The target is a YCII-related domain-containing protein from Actinomycetes, and the binder is a minibinder, a small designed protein of 81 residues. Every structure and every outcome below is a computation, read from modelled complexes and how favorable their interfaces look; nothing here was measured.

Target sequence: MSPELFVLIVHHVGDPAEVEKHTPGHIAYLEKHHAAGVFVLSGQTRPEEYGGVILARGVTRAELDAVIAEDPFVRSGVSEYTVFTMGARRAHPDVLKAVRGEIR

Starting binder sequence: SNFDDKSKEEKQAIIDAMNEKIAAGFSILNKIERAIIALLEQTKDKKVKKELRKMLKGIDKAERKLAKIAVKVYALNDANQ

This is the structural model for those sequences.
């Protein structure tokens, strides 16, 4: 059975100056959830038109919604999230371990 | 002067100033990274590409260090609320 993975797309909808203002808090938020193992990868698109992408696992959708609401970008209204849920059907074994929370 | 002895309002002003500098730092690193990636896409010389990739690794390392600072300042801000 394929483990469940959330794909989060972070869209900037606010003024770029306001996004920049909240970037340090957003980075701290990302570091917190990476350390907790809920976020397993994040980065900006190239080119940067979409803003950010986050891969999350190991939580329910309701728990994920609470995690999203913590983001300073969401609280300040400068960004919105789009959430996709996928089964990790095919992956490199080491990537699959991370999705399953089996890396320490 | 000792940070811990300052008023809540004085601490907040220092934290805000630190965050402004951190935000500017992320913006500068991002602009430099974008410029290097654009050069990589245009460059065919393998030796030049190798040096550009080395520069990208340096930018990533600087970003990691700045992120650690952002986490510490976020914790200071949280404690000052």
């Amino acid at each position: 059975m394929s483990p469940e993975l959330f794909v989060l797309i972070v869209h900037h909808v606010g003024d770029p100056a306001e996004v920049e203002k909240h970037t340090p808090g957003h980075i701290a938020y990302l570091e917190k959830h990476h350390a907790a193992g809920v976020f397993v990868l994040s980065g900006q698109t190239r080119p940067e038109e979409y803003g950010g992408v986050i891969l999350a696992r190991g939580v329910t959708r309701a728990e994920l919604d609470a995690v999203i609401a913590e983001d300073p970008f969401v609280r300040s209204g400068v960004s919105e999230y789009t959430v996709f849920t996928m089964g990790a059907r095919r992956a490199h074994p080491d990537v699959l371990k991370a999705v399953r929370g089996e890396i320490r | 002067s000792n940070f811990d002895d300052k008023s809540k309002e004085e601490k907040q002003a220092i934290i805000d100033a630190m965050n402004e500098k951190i935000a500017a730092g992320f913006s500068i690193l991002n602009k430099i990274e974008r410029a290097i990636i654009a050069l990589l896409e245009q460059t065919k010389d393998k030796k030049v590409k190798k040096e550009l990739r080395k520069m990208l690794k340096g930018i990533d390392k600087a970003e990691r260090k700045l992120a650690k600072i952002a986490v510490k300042v976020y914790a200071l801000n949280d404690a000052n609320q």

The starting design lays two helices against the target. On its first helix, I22 and A23 rest against the target's P24, with A23 also reaching the target's E20. F26 packs on the target's T23 and I27, and S27 hydrogen-bonds to E20. Further along, polar residues take over: N30 hydrogen-bonds to the target's E48, R34 forms a salt bridge with that same E48, and E33 pairs with the target's R46, which I37 also covers. The second helix adds A70 on the target's P24, V71 on A28 and E31, and Y74 on G25 and A28, with a hydrogen bond from Y74 to the target's R75.

Each trial changes the best design so far, called the baseline. Try to guess each outcome before reading it.

### Trial 1: Y74F

The substitution is Y74F, on the binder's second helix. Y74 packs on the target's G25 and A28 and hydrogen-bonds to its R75. Variant Y74F behaves, in the prediction, as a compromised binder, so the baseline keeps Y74. The model does not place F74 reliably, so its contacts are unknown. Phenylalanine keeps the aromatic ring but lacks the hydroxyl, and losing the hydrogen bond to R75 may explain the drop.

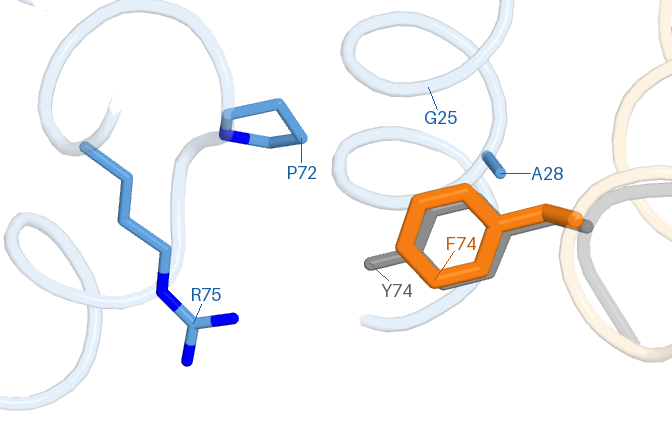
Y74F, with the old side chain in gray, the new one in orange and the target's G25, A28, P72 and R75 in blue. Here and below, any dashes link polar atoms that lie close in one sampled model; some don't hold up in repeat predictions, and the text doesn't count them.

### Trial 2: E33D, M55K, L56K and Y74Q

Four substitutions arrive together. E33 holds a salt bridge with the target's R46, and Y74 has the contacts just described. M55 and L56, on the second helix, have no lasting contact with the target. Re: E33D, M55K, L56K and Y74Q on this binder, the prediction is tighter binding, and all four become part of the baseline. Q74 still packs on the target's A28, while D33 and K55 show no steady contact and K56 sits near the target's R46, positive beside positive. The visible contacts do not account for the gain, and it cannot be assigned to any one change.

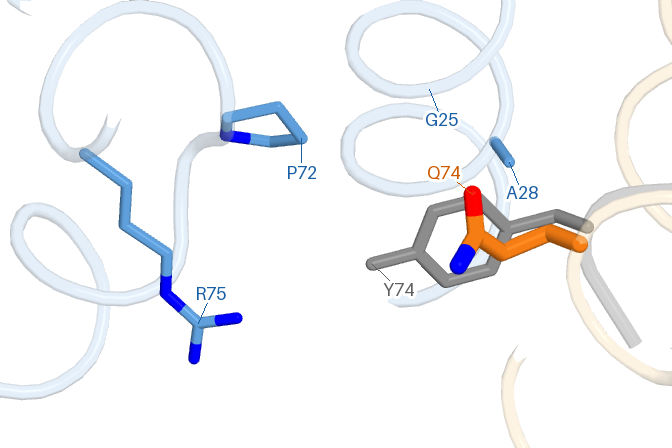
Y74Q beside the target's G25, A28, P72 and R75.

### Trial 3: A67L

A67, on the second helix, packs on the target's E31; here it becomes leucine. With A67L, binding comes out much weaker than for the baseline, as predicted, and A67 stays. L67 has no dependable position in the model. Leucine is considerably larger than alanine, so the likely problem is too little room between helix and target.

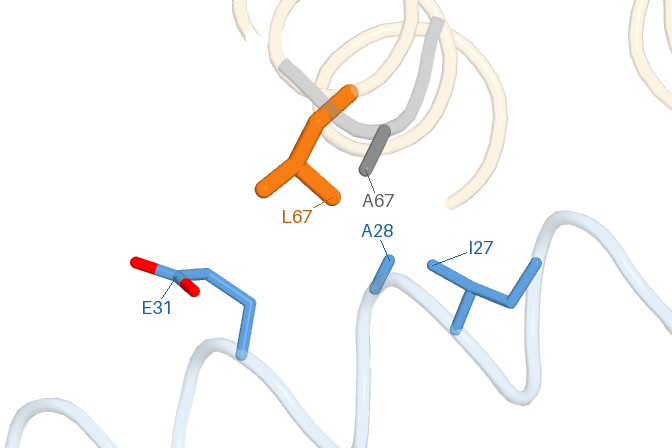
A67L beside the target's I27, A28 and E31.

### Trial 4: I22L

I22, on the first helix, packs on the target's P24. The substitution I22L keeps the side chain's size and greasy character and changes only where it branches. I22L is likely an improvement, by the prediction, and L22 enters the baseline. L22 packs on the same P24, so the listed contacts do not explain the gain; a better fit of the leucine shape is a reasonable guess.

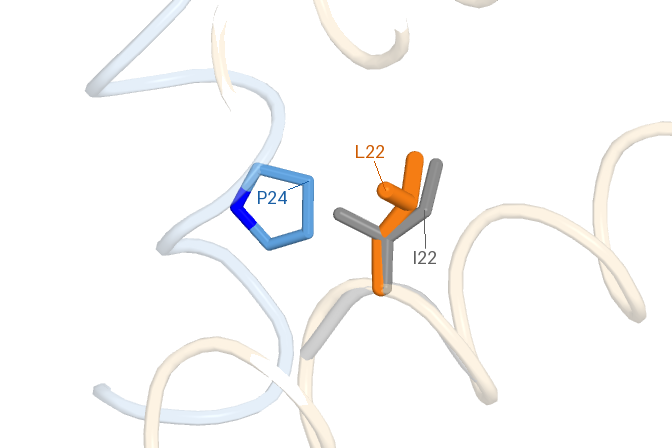
I22L beside the target's P24.

### Trial 5: L22I, F26Y, K47D and R64E

L22I undoes the previous change. F26, packed on the target's T23, P24 and I27, becomes tyrosine, and K47 and R64, neither of them touching the target, become acidic. For this four-way variant, predicted binding deteriorates badly, and none of it is kept. I22 still packs on P24. Y26 gains a hydrogen bond to the target's Q44 but no longer packs on P24, and nearby A70 shifts from P24 to I27. An added hydrogen bond evidently does not guarantee a better interface, though which substitution does the harm is unresolved.

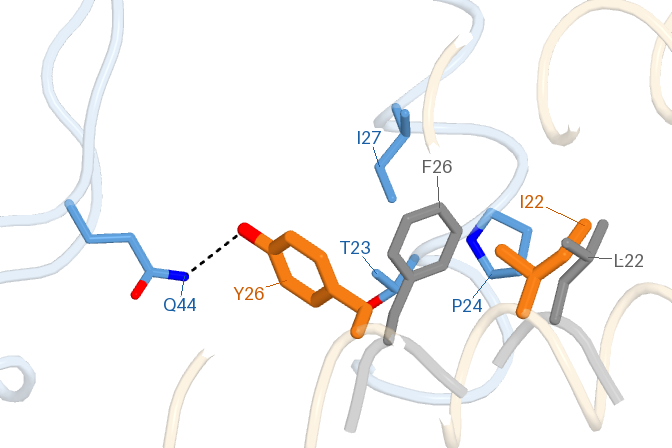
F26Y and L22I beside the target's T23, P24, I27 and Q44.

### Trial 6: R34K, A67Y and A70L

R34 packs on the target's E48 and forms a salt bridge with it. A67 lightly grazes I27 and E31, and A70 packs on P24. All three change at once. Think of R34K, A67Y and A70L together as a severe predicted downgrade to binding; the baseline is unchanged. None of the new side chains is placed with confidence. Lysine keeps the positive charge at 34, so crowding from the two enlarged alanine positions is the likelier cause, but the trial does not separate them.

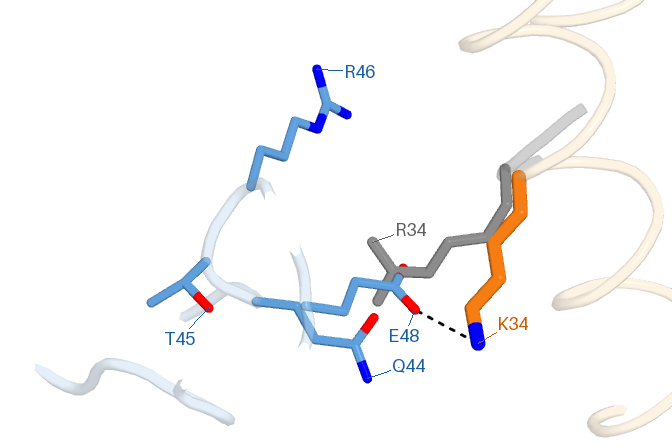
R34K beside the target's Q44, T45, R46 and E48.

### Trial 7: R34I

Now R34 changes alone, to isoleucine, which cannot form the salt bridge with the target's E48. Variant R34I behaves as a binder predicted to be about equivalent to the baseline, which keeps R34. I34 still packs on E48. That remaining contact may offset the lost charge pairing, so the salt bridge looks less essential than it first appears.

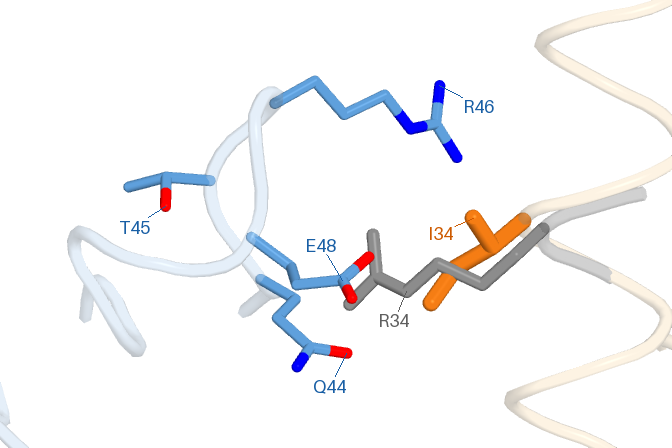
R34I beside the target's Q44, T45, R46 and E48.

### Trial 8: A24S, F26Y and K56R

A24 makes only slight contact with the target's E20, F26 packs on T23, P24 and I27, and K56 lies close to the like-charged R46. Re: A24S, F26Y and K56R, the prediction is that the binder holds the target far more loosely, and the baseline stands. Y26 keeps T23 and I27 but again loses P24, S24 has no steady contact, and R56 leaves the positive charge near R46 in place. Placing tyrosine's polar hydroxyl in a greasy patch may contribute, but the three changes cannot be told apart.

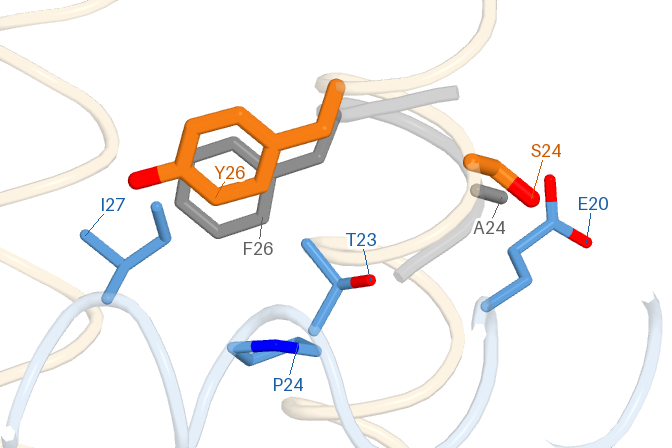
F26Y and A24S beside the target's E20, T23, P24 and I27.

### Trial 9: N30K, I32A and K56L

N30 makes light contact with the target's Q44 and E48. I32 touches nothing on the target, and K56 still faces R46 with like charge; K56L restores the starting residue. With N30K, I32A and K56L, binding comes out stronger than for the baseline in the prediction, and all three are carried forward. K30 now packs on E48 and forms a salt bridge with it, while L56 has no steady contact. Opposite charges meeting at E48, and like charges no longer meeting at R46, both fit the gain, though neither is isolated.

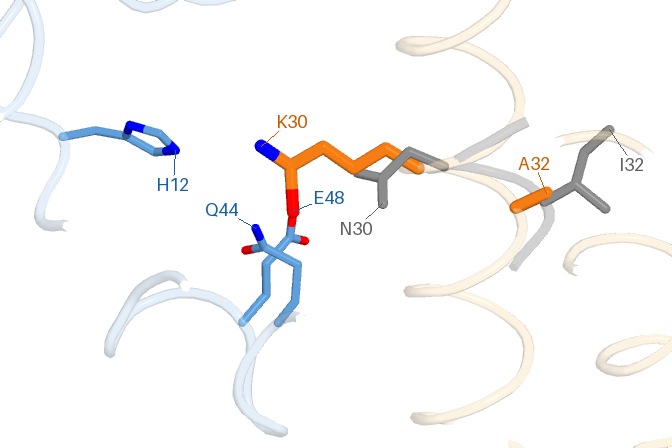
N30K and I32A beside the target's H12, Q44 and E48.

### Trial 10: A23D, K30F and A32Q

A23 packs on the target's E20 and P24, K30 has its salt bridge with E48, and A32 is clear of the target. The trio A23D, K30F and A32Q is likely a serious setback, by the prediction, and the baseline remains. None of the three new residues has a trustworthy position. An acidic residue at 23 would sit near the acidic E20, and phenylalanine at 30 gives up the charge that pairs with E48; either could hurt.

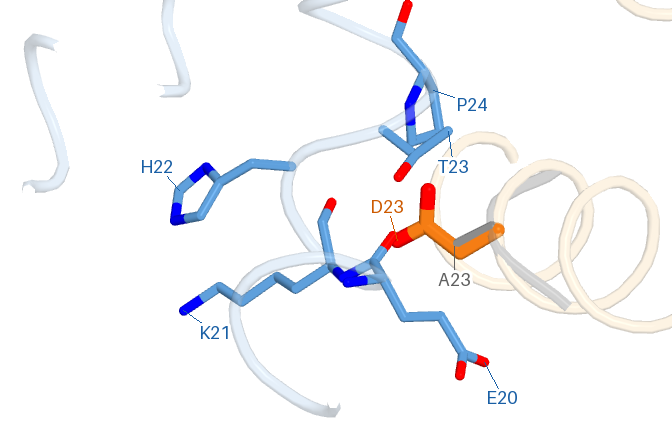
A23D, with the variant laid onto the earlier design's pose, beside the target's E20, K21, H22, T23 and P24.

### Trial 11: I28T, I37V and N77A

Of these three positions, only I37 touches the target, packing on its R46. For the I28T, I37V and N77A variant, predicted binding persists essentially unchanged, and the baseline is not replaced. V37 still packs on R46, and positions 28 and 77 remain without contact. Valine is only slightly smaller than isoleucine and just as greasy, which fits the flat result.

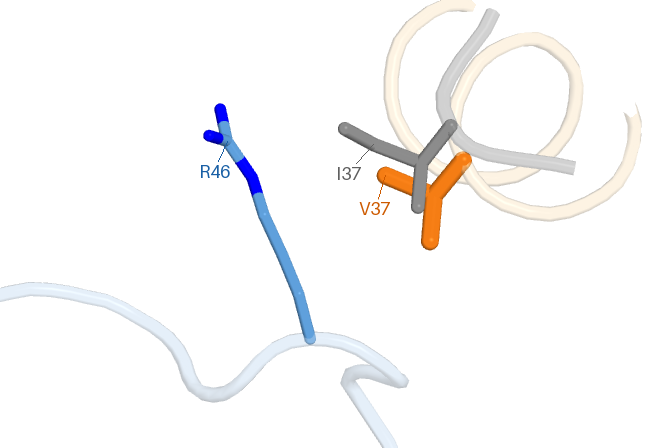
I37V beside the target's R46.

### Trial 12: A23D, S27Y, K30R and R34L

A23 packs on the target's E20 and P24, and S27 packs on E20. K30 and R34 both form salt bridges with E48. Think of this foursome as a steep predicted downgrade to binding, with nothing carried forward. The model gives no reliable placement for any of the new side chains. K30R preserves the positive charge, so the suspects are more naturally the acid near E20 and the bulky tyrosine at 27, but that is inference.

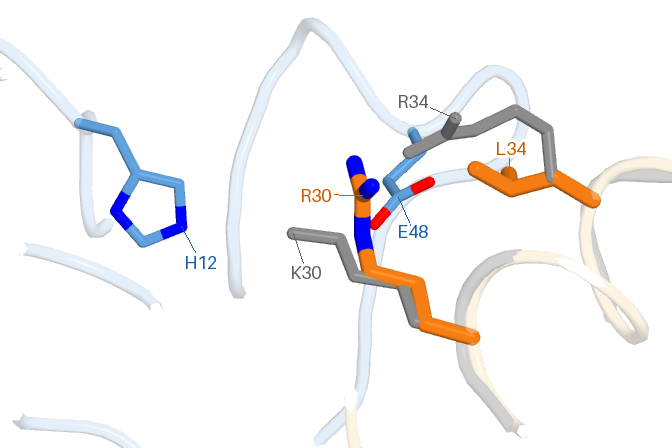
K30R and R34L, with the variant laid onto the earlier design's pose, beside the target's H12 and E48.

### Trial 13: S27T, R34F, E63P and A70F

S27 packs on the target's E20, R34 pairs with E48, E63 makes slight contact with I27, and A70 packs on P24. The variant carrying S27T, R34F, E63P and A70F behaves as a badly compromised binder in the prediction, so the baseline holds. All four new residues lack a confident position. Proline commonly disrupts a helix, and E63 lies within one, so the fold itself may suffer; the large ring at 70 is another candidate.

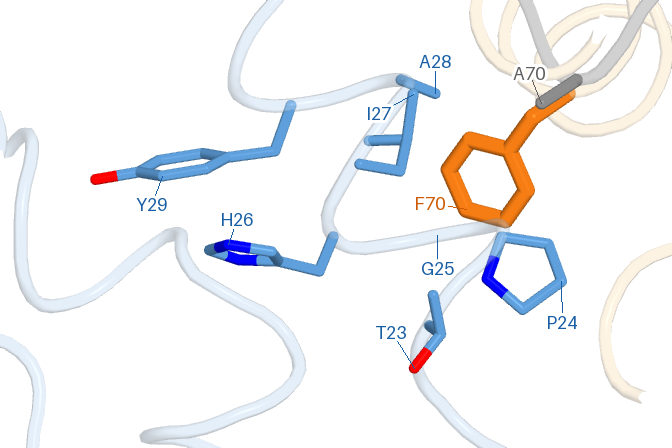
A70F, with the variant laid onto the earlier design's pose, beside the target's T23, P24, G25, H26, I27, A28 and Y29.

### Trial 14: A70I

A70, packed on the target's P24, is now changed on its own. Re: A70I on this binder, the prediction is much looser binding, and A70 stays. I70 actually touches more of the target, reaching P24, I27 and A28. Meanwhile L22 and F26 lose their packing on P24, and V71 loses A28. The larger side chain probably displaces its neighbors, costing more than it adds.

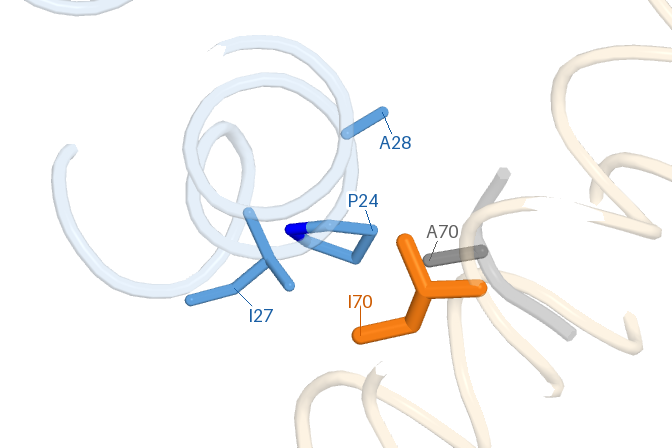
A70I beside the target's P24, I27 and A28.

### Trial 15: I15F, L22I, D33K and R34I

I15 does not touch the target, and L22 packs on P24. In the current baseline D33 forms a salt bridge with the target's R46, and R34 forms one with E48. With these four substitutions, binding comes out far weaker than for the baseline, as predicted, and they are dropped. I22 keeps P24 and I34 keeps its packing on E48, but K33 has no steady contact. Putting a positive residue where an acid paired with R46 is the clearest chemical mismatch, though not a proven cause.

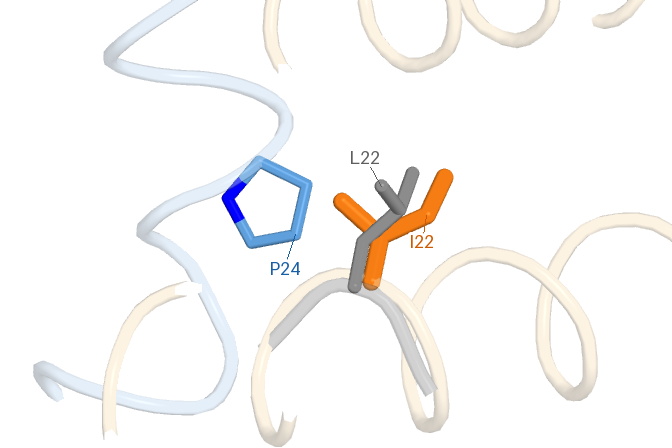
L22I beside the target's P24.

### Trial 16: A23S, D33E and Q74R

A23 packs on the target's E20 and P24, D33 pairs with R46, and Q74 packs on A28. Together, A23S, D33E and Q74R are likely a major setback in predicted binding, and the baseline stays put. S23 keeps its packing and adds a hydrogen bond to the backbone of E20. E33 keeps the salt bridge but also comes near the acidic E48, and R74 comes near the target's basic R75. Those two like-charge encounters may outweigh the new hydrogen bond.

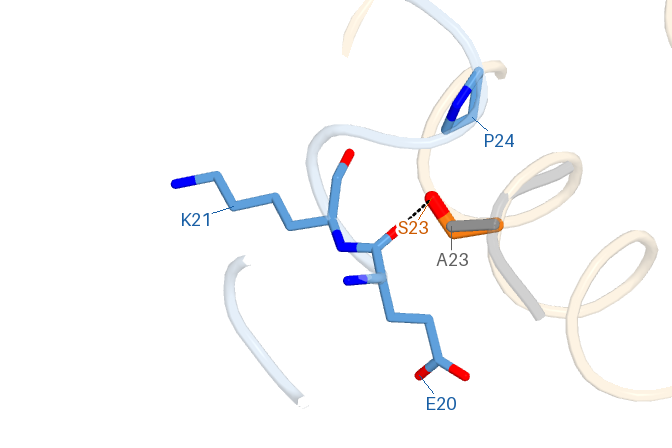
A23S beside the target's E20, K21 and P24.

### Trial 17: A23Y, A24K and F26L

A23 packs on the target's E20 and P24, A24 makes slight contact with E20, and F26 packs on T23, P24 and I27. For the A23Y, A24K and F26L variant, predicted binding deteriorates, and the baseline is retained. Y23 spreads over E20, K21 and P24, but L26 no longer reaches T23, K24 has no steady contact, and A67 loses E31. Leucine lacks phenylalanine's broad ring, which may account for the lost T23 contact.

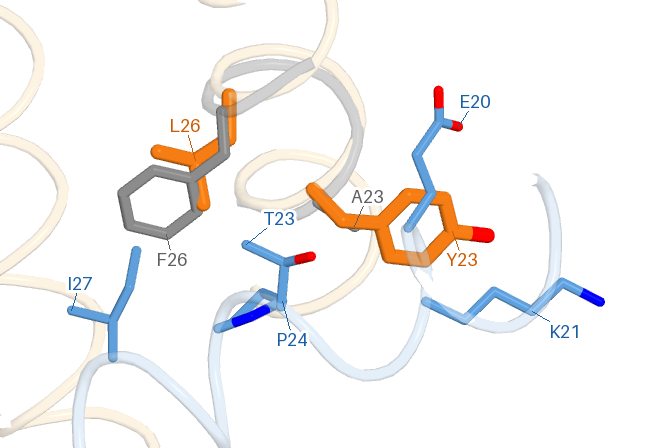
A23Y and F26L beside the target's E20, K21, T23, P24 and I27.

### Trial 18: N19I, R34N, A67W and V71H

N19 lightly touches the target's P24, R34 pairs with E48, A67 packs on E31, and V71 packs on A28 and E31. Think of this combination as a drastic predicted downgrade to binding; the baseline is untouched. No new side chain is confidently positioned. Tryptophan is far larger than the alanine it replaces, so crowding at 67 is a plausible reason, alongside three other changes.

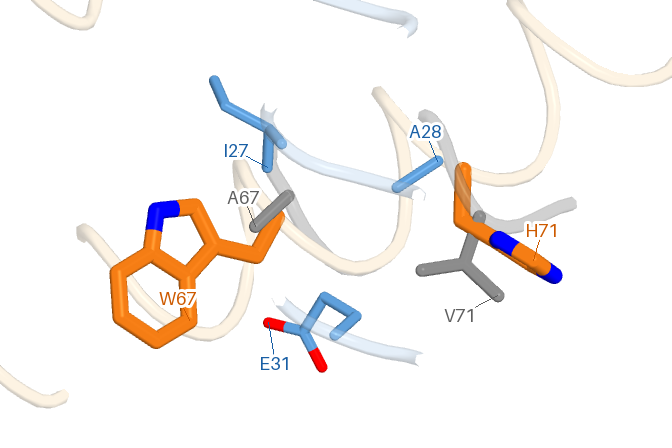
A67W and V71H beside the target's I27, A28 and E31.

### Trial 19: L22I, K30N, D33E and Q74Y

These four substitutions return positions 22, 30, 33 and 74 to their starting residues. L22 packs on the target's P24, K30 and D33 hold salt bridges with E48 and R46, and Q74 packs on A28. The variant behaves as a greatly compromised binder in the prediction, and the baseline stays. N30 hydrogen-bonds to E48 without a charge pairing, E33 keeps R46, and Y74 packs on G25, A28 and P72. F26 loses P24 and S27 loses E20. Giving up the K30 salt bridge may matter, but the group hides individual effects.

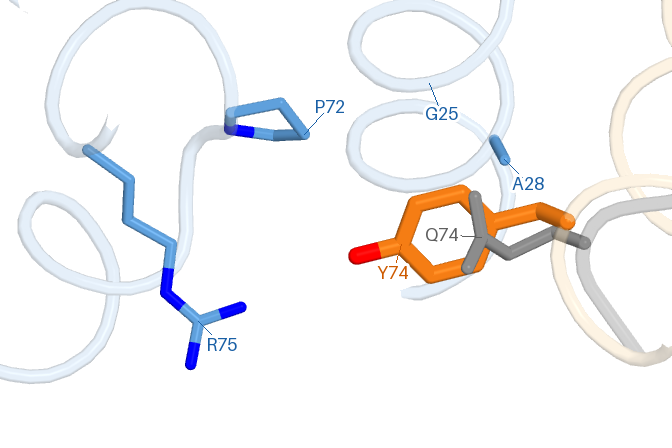
Q74Y beside the target's G25, A28, P72 and R75.

The baseline set in trial 9 is therefore the overall best, predicted to bind far better than the starting design. It differs from the start by I22L, N30K, I32A, E33D, M55K and Y74Q; position 56 is back to leucine.

Final binder sequence: SNFDDKSKEEKQAIIDAMNEKLAAGFSILKKADRAIIALLEQTKDKKVKKELRKKLKGIDKAERKLAKIAVKVQALNDANQ

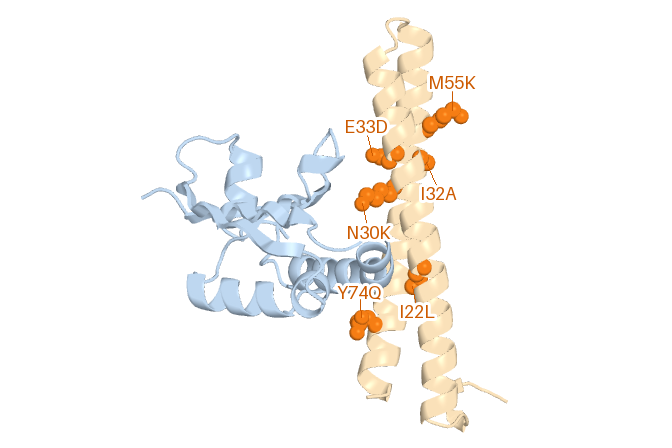
The whole final complex, with the target in pale blue, the binder in pale orange, and the side chains that differ from the start as orange spheres.

### What this target wants from a binder

The predictions favor a close-fitting, greasy patch around the target's P24, I27 and A28, bordered by charges that complement its E48 and R46. At position 22, leucine is favored over isoleucine, a preference tested on its own. F26 covers T23, P24 and I27, and the variants with tyrosine or leucine there all fare worse, though always alongside other changes.

Positions 67 and 70 call for alanine. Single substitutions to leucine at 67 and isoleucine at 70 are each predicted to be very costly, and larger residues at either site also appear only in failing groups. A23 looks similar, but aspartate, serine and tyrosine there were never tried alone. V71 packs on A28 and E31, and its one replacement, histidine, came in a failing group.

Near E48, a positive residue at 30 is favored, with lysine the best supported. R34 also pairs with E48, yet isoleucine alone does about as well, so that charge seems replaceable. Near R46, an acid at 33 makes sense, and a medium-sized greasy residue at 37, isoleucine or valine, serves to cover it. At 74, glutamine belongs to the best design, while the simple loss of tyrosine's hydroxyl is predicted to hurt.

Above all, the predictions advise against filling the tight alanine positions, placing like charges together, or counting an extra contact as a gain when neighboring residues lose theirs.